# Minibinder mutations against a bacterial pyridoxamine 5'-phosphate oxidase domain protein

The target was a bacterial pyridoxamine 5'-phosphate oxidase N-terminal domain-containing protein.

Target sequence: MTVPEELAAWVPALFDDPTRPLYAQAATVAAGGAPDVRTVHVRYVKAWDALAFAAHTSSPKWAQLKADPRLKLCFFHPRLGLQLRFEAKASLVSGAADPGVAALWSATEPWLRKEYGAKGRAPAVPGEFGAARLAVSLWDAYRVDPAHPEKNERAVHRLESGAWVPEPRTALR

Starting binder: MSEAEEAINRLDELFDAGVVSPEDHIEIKSLLYSFFEQFGLGEEDLEKIKELLNSGDIKELKKLLEDLMRKQFPDII

Here is the predicted structure of the unmutated complex.
């Protein structure tokens, strides 16, 4: 997964700790252009070199992303004083033959796999288990230095023609 | 020592004593960190978690944490 160089030292690590899963609010476009939002578990999937989240193929978010692949995600980490926002387009992927779908299913928590009707320790990938694979085009990291709480840092980068381009942070406050 | 550190230390003690399976250890640890660091806990739920950790009732602890996830995030699936 590609990130701006300024973020490369720490943003990918947020998605690579199995004991600290990242739960983000994912905003999608519903019928008539209305916003819709829910919490999703965002993971790094090595087989795709991309962030993804699981989604039931009958869920509203699946239908919405199928009709309009645009989404924005917001994550707030109270302990780190970090708000991470990112924009992406989803590619919907399903089926046990895709190695990324298989990996995501394997990594899915047992309690959540039960919601798909899974039984036992290594159940097969259900037909209703899908993934939204994310092509990220904007990173917005907002951070407060704990030693200097009056100061804050905000880094916004947009992907333009294959390169990360900084955006002026003053316009976003 | 923070509430999260105390809970994780107790869970690790139970794991070392053979009370917690390796799979449950990872799952319960991730749920505890998620609630302590991201979602927050009400006082009643926190006290119940502490009680179940102290008694070593891992099945009820796991059920409680999983039920809290389902209640808080019904649309996560």
């Amino acid at each position: 997964m590609t990130v701006p160089e300024e973020l490369a030292a720490w943003v990918p690590a947020l998605f690579d700790d199995p004991t600290r899963p990242l739960y983000a609010q994912a905003a999608t476009v519903a019928a008539g252009g209305a916003p819709d939002v829910r919490t999703v578990h965002v993971r790094y999937v090595k087989a795709w070199d991309a962030l993804a989240f699981a989604a039931h193929t009958s869920s509203p978010k699946w239908a919405q992303l199928k009709a309009d692949p645009r989404l924005k995600l917001c994550f707030f980490h109270p302990r780190l004083g970090l708000q991470l926002r990112f924009e992406a387009k989803a590619s919907l992927v399903s089926g046990a033959a895709d190695p990324g779908v298989a990996a995501l299913w394997s990594a899915t928590e047992p309690w959540l796999r039960k919601e798909y009707g899974a039984k036992g320790r290594a159940p097969a990938v259900p037909g209703e288990f899908g993934a939204a694979r994310l092509a990220v085009s904007l990173w917005d990291a907002y951070r407060v230095d704990p030693a200097h709480p009056e100061k804050n840092e905000r880094a916004v980068h947009r992907l333009e023609s294959g390169a990360w381009v900084p955006e002026p942070r003053t316009a976003l406050r | 020592m923070s509430e999260a550190e105390e809970a994780i230390n107790r869970l690790d003690e139970l794991f070392d004593a053979g009370v917690v399976s390796p799979e449950d250890h990872i799952e319960i640890k991730s749920l505890l960190y998620s609630f302590f660091e991201q979602f927050g806990l009400g006082e009643e739920d926190l006290e119940k978690i502490k009680e179940l950790l102290n008694s070593g009732d891992i099945k009820e602890l796991k059920k409680l944490l999983e039920d809290l996830m389902r209640k808080q995030f019904p649309d996560i699936i």

All structures and binding effects here were predicted rather than measured, so experiments might disagree.

## Binder helix 2 and the target's Thr19, Arg20 and Arg79

The first variant gave the binder methionine in place of Ser30, aspartate in place of Tyr33 and tryptophan in place of Arg70. It scored far below the starting design. Originally, Ser30 and Tyr33 on helix 2 lay against the target's Thr19 to Pro21 stretch, while Arg70 on helix 4 rested on target Trp111 and formed a salt bridge with target Glu115. The variant could not be placed reliably, leaving its contacts unknown. Losing the tyrosine ring or the charge pair may have contributed.

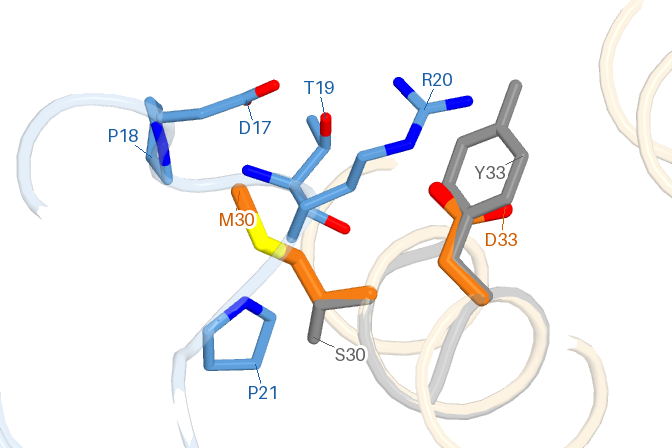
Methionine in place of Ser30 and aspartate in place of Tyr33, laid onto the earlier design's pose near target Thr19, Arg20 and Pro21, with old side chains gray, new ones orange and target residues blue. In every panel, a dashed line is a polar contact in that particular model; the text goes by what most predictions agree on, which may be fewer bonds.

With aspartate in place of Glu23 and glutamine in place of Glu37, both on binder helix 2, predicted binding was much weaker than for the starting design. Glu23 had only grazed target Arg121, and aspartate found no lasting partner. Glu37 had formed salt bridges with target Arg20 and Arg79, whereas glutamine only touched and hydrogen-bonded to Arg79. Binder Tyr33 gained a hydrogen bond to target His77, but binder Gln38 lost its bond to the backbone of target Pro21. Removing a negative charge beside the arginines seemed the likeliest cost.

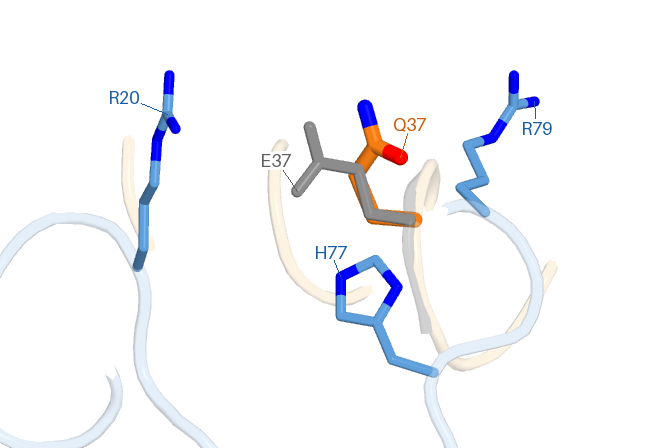
Glutamine in place of Glu37, with target Arg20, His77 and Arg79.

Next came histidine in place of Lys29, threonine in place of Tyr33 and glutamate in place of Phe39, all on binder helix 2. Predicted affinity fell sharply, and the starting design remained the current lead. Histidine preserved the contact with target Thr19, but threonine reached only target Arg20, where tyrosine had also covered Thr19. Glutamate gave up the phenylalanine's packing against target Tyr23. Smaller polar side chains probably covered this surface less well than the rings had.

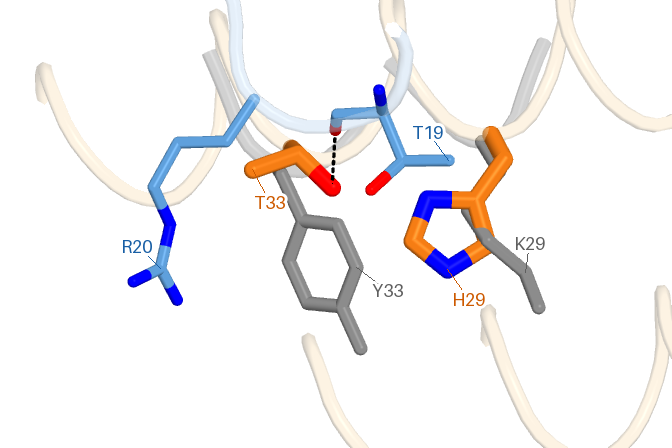
Threonine in place of Tyr33 and histidine in place of Lys29, with target Thr19 and Arg20.

## Binder helix 4 and the tail, around target Trp111 and Lys61

A variant with tyrosine in place of Met69 on binder helix 4 and asparagine in place of Phe73 in the C-terminal tail scored above the starting design. It became the current lead, and both mutations were carried forward. Like methionine, Tyr69 sat against target Tyr23 and Trp111, but it also reached target Leu112 and hydrogen-bonded to Tyr23. Asn73 only brushed target Thr39, against which phenylalanine had packed, while binder Ile76 gained contact with target Thr39 and Val40. A ring with a polar tip plausibly suited the aromatic surroundings of position 69, though neither mutation was tested alone.

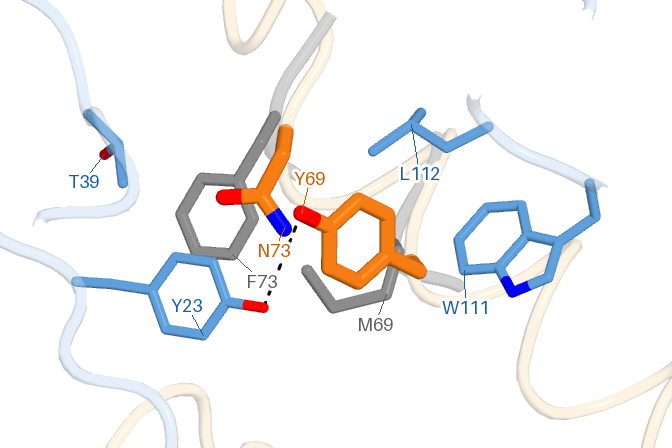
Tyrosine in place of Met69 and asparagine in place of Phe73, with target Tyr23, Thr39, Trp111 and Leu112.

Proline in place of Leu31 on helix 2, together with leucine in place of Ile77 at the tail's end, made the binder far inferior to the current lead by the score. Leu31 had made only glancing contact with target Trp111. Ile77 had nestled among target His56, Leu112, Glu115 and Tyr116, its backbone hydrogen-bonded to target Lys61. No dependable binding arrangement emerged. Proline, which lacks a backbone amide hydrogen, may have distorted the helix, and leucine's different branching may also have mattered.

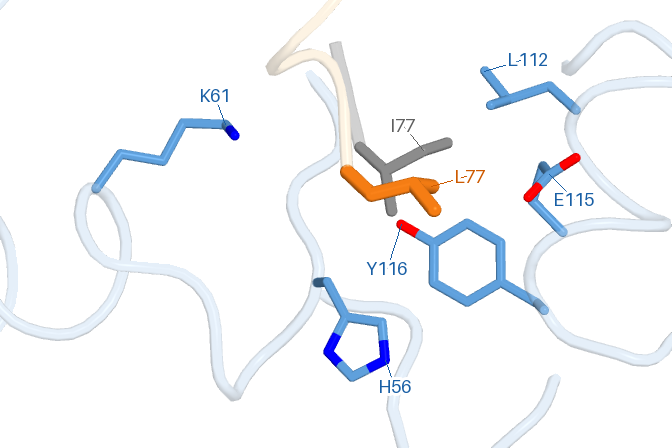
Leucine in place of Ile77, with target His56, Lys61, Leu112, Glu115 and Tyr116.

The binder then received arginine in place of Glu37, phenylalanine in place of Tyr69 and glutamate in place of Asp75. Predicted binding was far weaker than the current lead's, and the variant's position on the target was uncertain. Glu37 had paired with target Arg20 and Arg79 and hydrogen-bonded to target His77, so a positive charge there was probably repelled. Phenylalanine lacked the hydroxyl for bonding to target Tyr23. In the tail, glutamate retained the charge of Asp75 but lengthened a side chain that had lain against target Arg38.

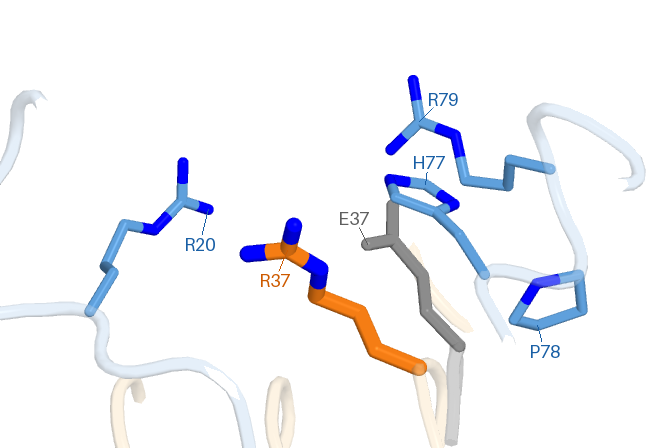
Arginine in place of Glu37, with target Arg20, His77, Pro78 and Arg79.

On binder helix 4, tyrosine in place of Glu66 and histidine in place of Arg70 scored far below the current lead. Both original residues had leaned on target Trp111, and Arg70 had also paired with target Glu115. The new contacts could not be established, but histidine, shorter and mostly neutral, was unlikely to sustain that salt bridge.

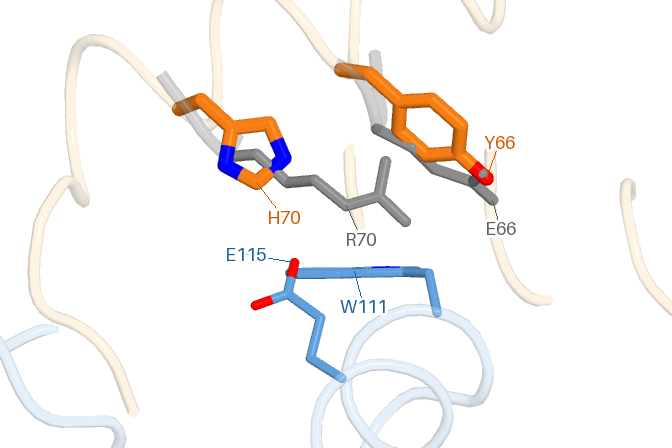
Histidine in place of Arg70 and tyrosine in place of Glu66, with target Trp111 and Glu115.

When the binder carried histidine in place of Tyr69 and proline in place of Asp75, predicted affinity fell steeply from that of the current lead. There was no trustworthy model of the complex. Histidine's smaller ring may have filled the space by target Tyr23, Trp111 and Leu112 poorly. Proline removed the acid beside target Arg38 and may have constrained the tail where its backbone had bonded to target Lys61.

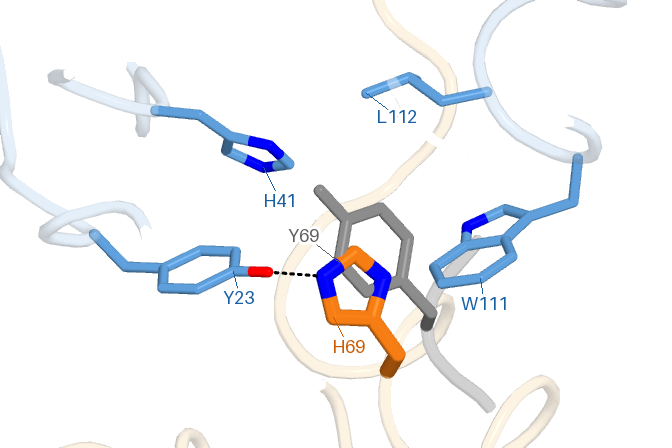
Histidine in place of Tyr69, with target Tyr23, His41, Trp111 and Leu112.

Another variant combined asparagine in place of Gln38, methionine in place of Tyr69 and tyrosine in place of Ile77. This binder was inferior to the current lead by the score. On helix 2, Gln38 had hydrogen-bonded to the backbone of target Pro21 and Tyr23, whereas the shorter asparagine merely skimmed target Pro21, Phe75 and Phe76. Methionine lost the hydrogen bond to target Tyr23 and the contact with target Leu112. Tyr77 kept the isoleucine's partners, and binder Phe39 and Asn73 gained contact with target Thr39, so the losses pointed toward positions 38 and 69.

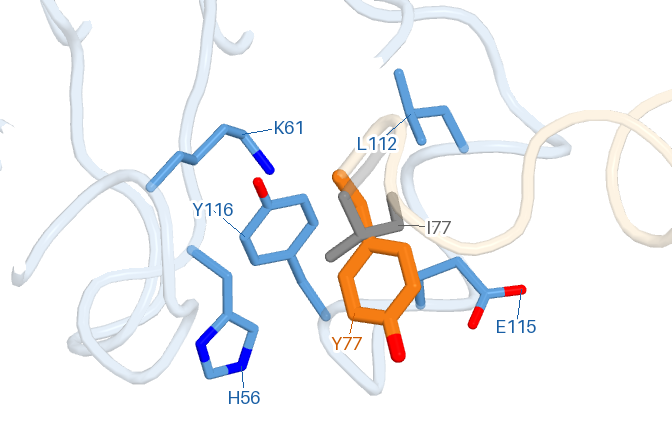
Tyrosine in place of Ile77, with target His56, Lys61, Leu112, Glu115 and Tyr116.

Glutamine in place of Tyr33 and isoleucine in place of Arg70 left the binder's predicted binding much weaker than the current lead's. Tyr33 had both pressed against and hydrogen-bonded to target Arg20, and Arg70 had spanned target Trp111 and Glu115. Without a reliable placement, the explanation remained tentative: glutamine offered less packing surface, and isoleucine could not form a salt bridge.

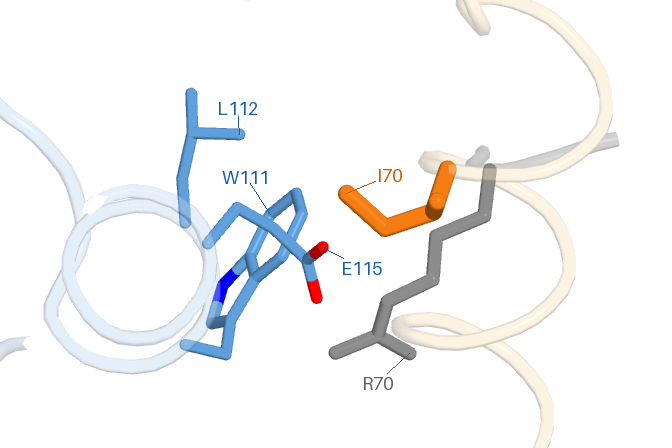
Isoleucine in place of Arg70, with target Trp111, Leu112 and Glu115.

## The target's strands around Tyr23, Thr39 and His41

With tyrosine in place of Phe39 on helix 2 and aspartate in place of Ile58 on helix 4, the binder scored far below the current lead. Phe39 had rested against target Tyr23, while Ile58 had no persistent contact with the target. The variant's placement was unresolved, and the contacts did not explain the drop. A charge at the formerly hydrophobic position 58 might have unsettled the binder's own fold, or the added hydroxyl might have fitted poorly.

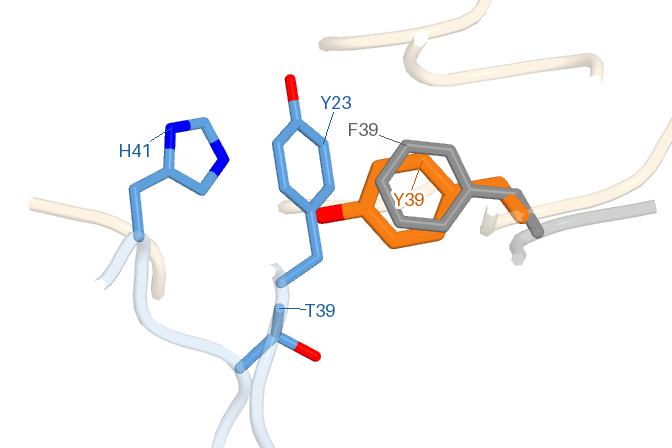
Tyrosine in place of Phe39, with target Tyr23, Thr39 and His41.

Lysine in place of Tyr69 was then paired with tyrosine in place of Ile77. The binder's predicted affinity fell far below the current lead's, and no convincing complex was obtained. Lysine put a flexible, charged chain where a ring had met target Tyr23, Trp111 and Leu112. Because Tyr77 had preserved the tail's contacts in an earlier variant, lysine was the more likely cause, although that earlier variant had also scored below the lead.

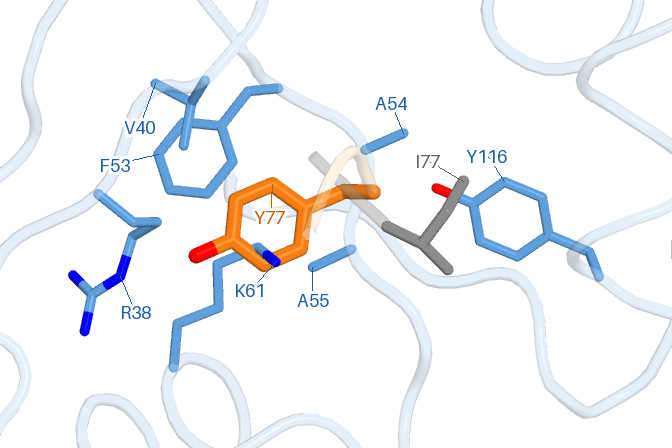
Tyrosine in place of Ile77, laid onto the earlier design's pose near target Arg38, Val40, Ala55, Lys61 and Tyr116.

A binder with tryptophan in place of Glu27 on helix 2 and tyrosine in place of Ile76 in the tail was greatly inferior to the current lead by the score. Glu27 had scarcely reached target Trp111, but Ile76 had fitted against target Tyr23, Thr39, Val40 and His41. The bulkier rings may have crowded these sites, though the predicted arrangement was too uncertain to show it.

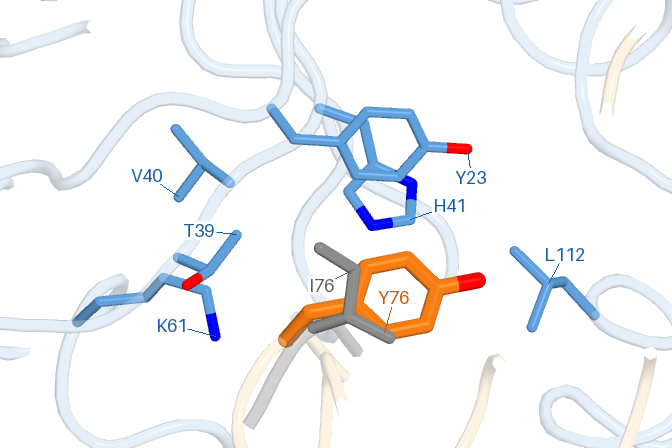
Tyrosine in place of Ile76, with target Tyr23, Thr39, Val40 and His41.

## Binder helix 2 between target Phe75 and Pro110

Binder helix 2 next received aspartate in place of Glu27, threonine in place of Ser30 and phenylalanine in place of Gln38. Predicted affinity rose, and this variant became the current lead with all three mutations. Where glutamate had hardly touched target Trp111, Asp27 packed against target Pro110 and Trp111 and hydrogen-bonded to the Trp111 backbone. Thr30 met target Glu109, whereas serine had faced target Thr19 and Pro21. Phe38 exchanged the glutamine's hydrogen bonds for packing against target Tyr23, Phe75, His77 and Pro78, a ring-rich patch that plausibly suited an aromatic side chain.

The helix appeared to shift as well. Binder Glu23 and Ile26 gained contact with target Pro110, binder Lys29 left target Thr19, and binder Tyr33 and Glu37 lost their polar bonds to target Arg20. No single mutation could be credited with the gain.

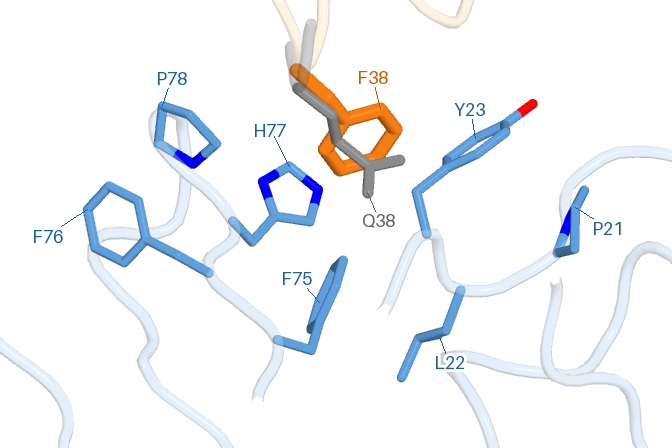
Phenylalanine in place of Gln38, with target Pro21, Tyr23, Phe75, His77 and Pro78.

With leucine in place of Glu37 and asparagine in place of Phe38 on the binder, predicted binding was much weaker than for the new lead. Leucine lost the salt bridge to target Arg79 and only grazed that region. Asparagine retained contact with target Tyr23 but not with Phe75, His77 or Pro78. Binder Tyr33 and Tyr69 also stopped packing against target Tyr23, and binder Ile76 against target Thr39, suggesting that the loosening spread across the interface.

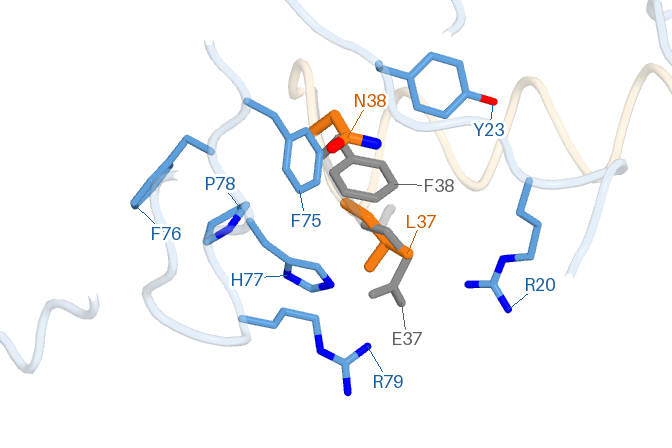
Asparagine in place of Phe38 and leucine in place of Glu37, with target Arg20, Tyr23, Phe75, His77, Pro78 and Arg79.

## The whole interface

The best design carried Asp27, Thr30, Phe38, Tyr69 and Asn73, and it scored far above the starting binder, with a confidently predicted interface.

Final binder: MSEAEEAINRLDELFDAGVVSPEDHIDIKTLLYSFFEFFGLGEEDLEKIKELLNSGDIKELKKLLEDLYRKQNPDII

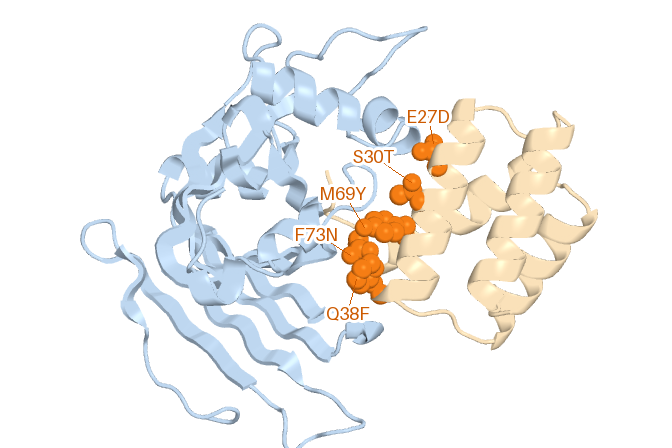
The final complex, with the target pale blue, the binder pale orange and side chains that differ from the start as orange spheres.

The predictions favored aromatic side chains at binder positions 33, 38, 39 and 69, gathered around target Tyr23. Phenylalanine at 38 extended to target Phe75, His77 and Pro78, while tyrosine at 69 met target Trp111 and, in the final complex, hydrogen-bonded to target His41. Complementary charges flanked this cluster, with binder Glu37 facing target Arg79 and binder Arg70 facing target Glu115.

The favored design also placed short polar side chains at binder positions 27 and 30, along target Glu109 to Trp111, and asparagine at 73, hydrogen-bonded to target Thr39. Its tail set Asp75 against target Arg38, hydrophobic Ile76 against target Thr39 to His41, and Ile77 by target His56 and Tyr116, with backbone hydrogen bonds to target His56 and Lys61.

The predictions disfavored variants that removed the binder's charge at 37 or 70, replaced the cluster's rings with small polar or charged residues, enlarged Ile76, introduced proline at 31 or 75, or put an acid at 58. Since every variant combined mutations, each of these preferences was an inference rather than an isolated effect.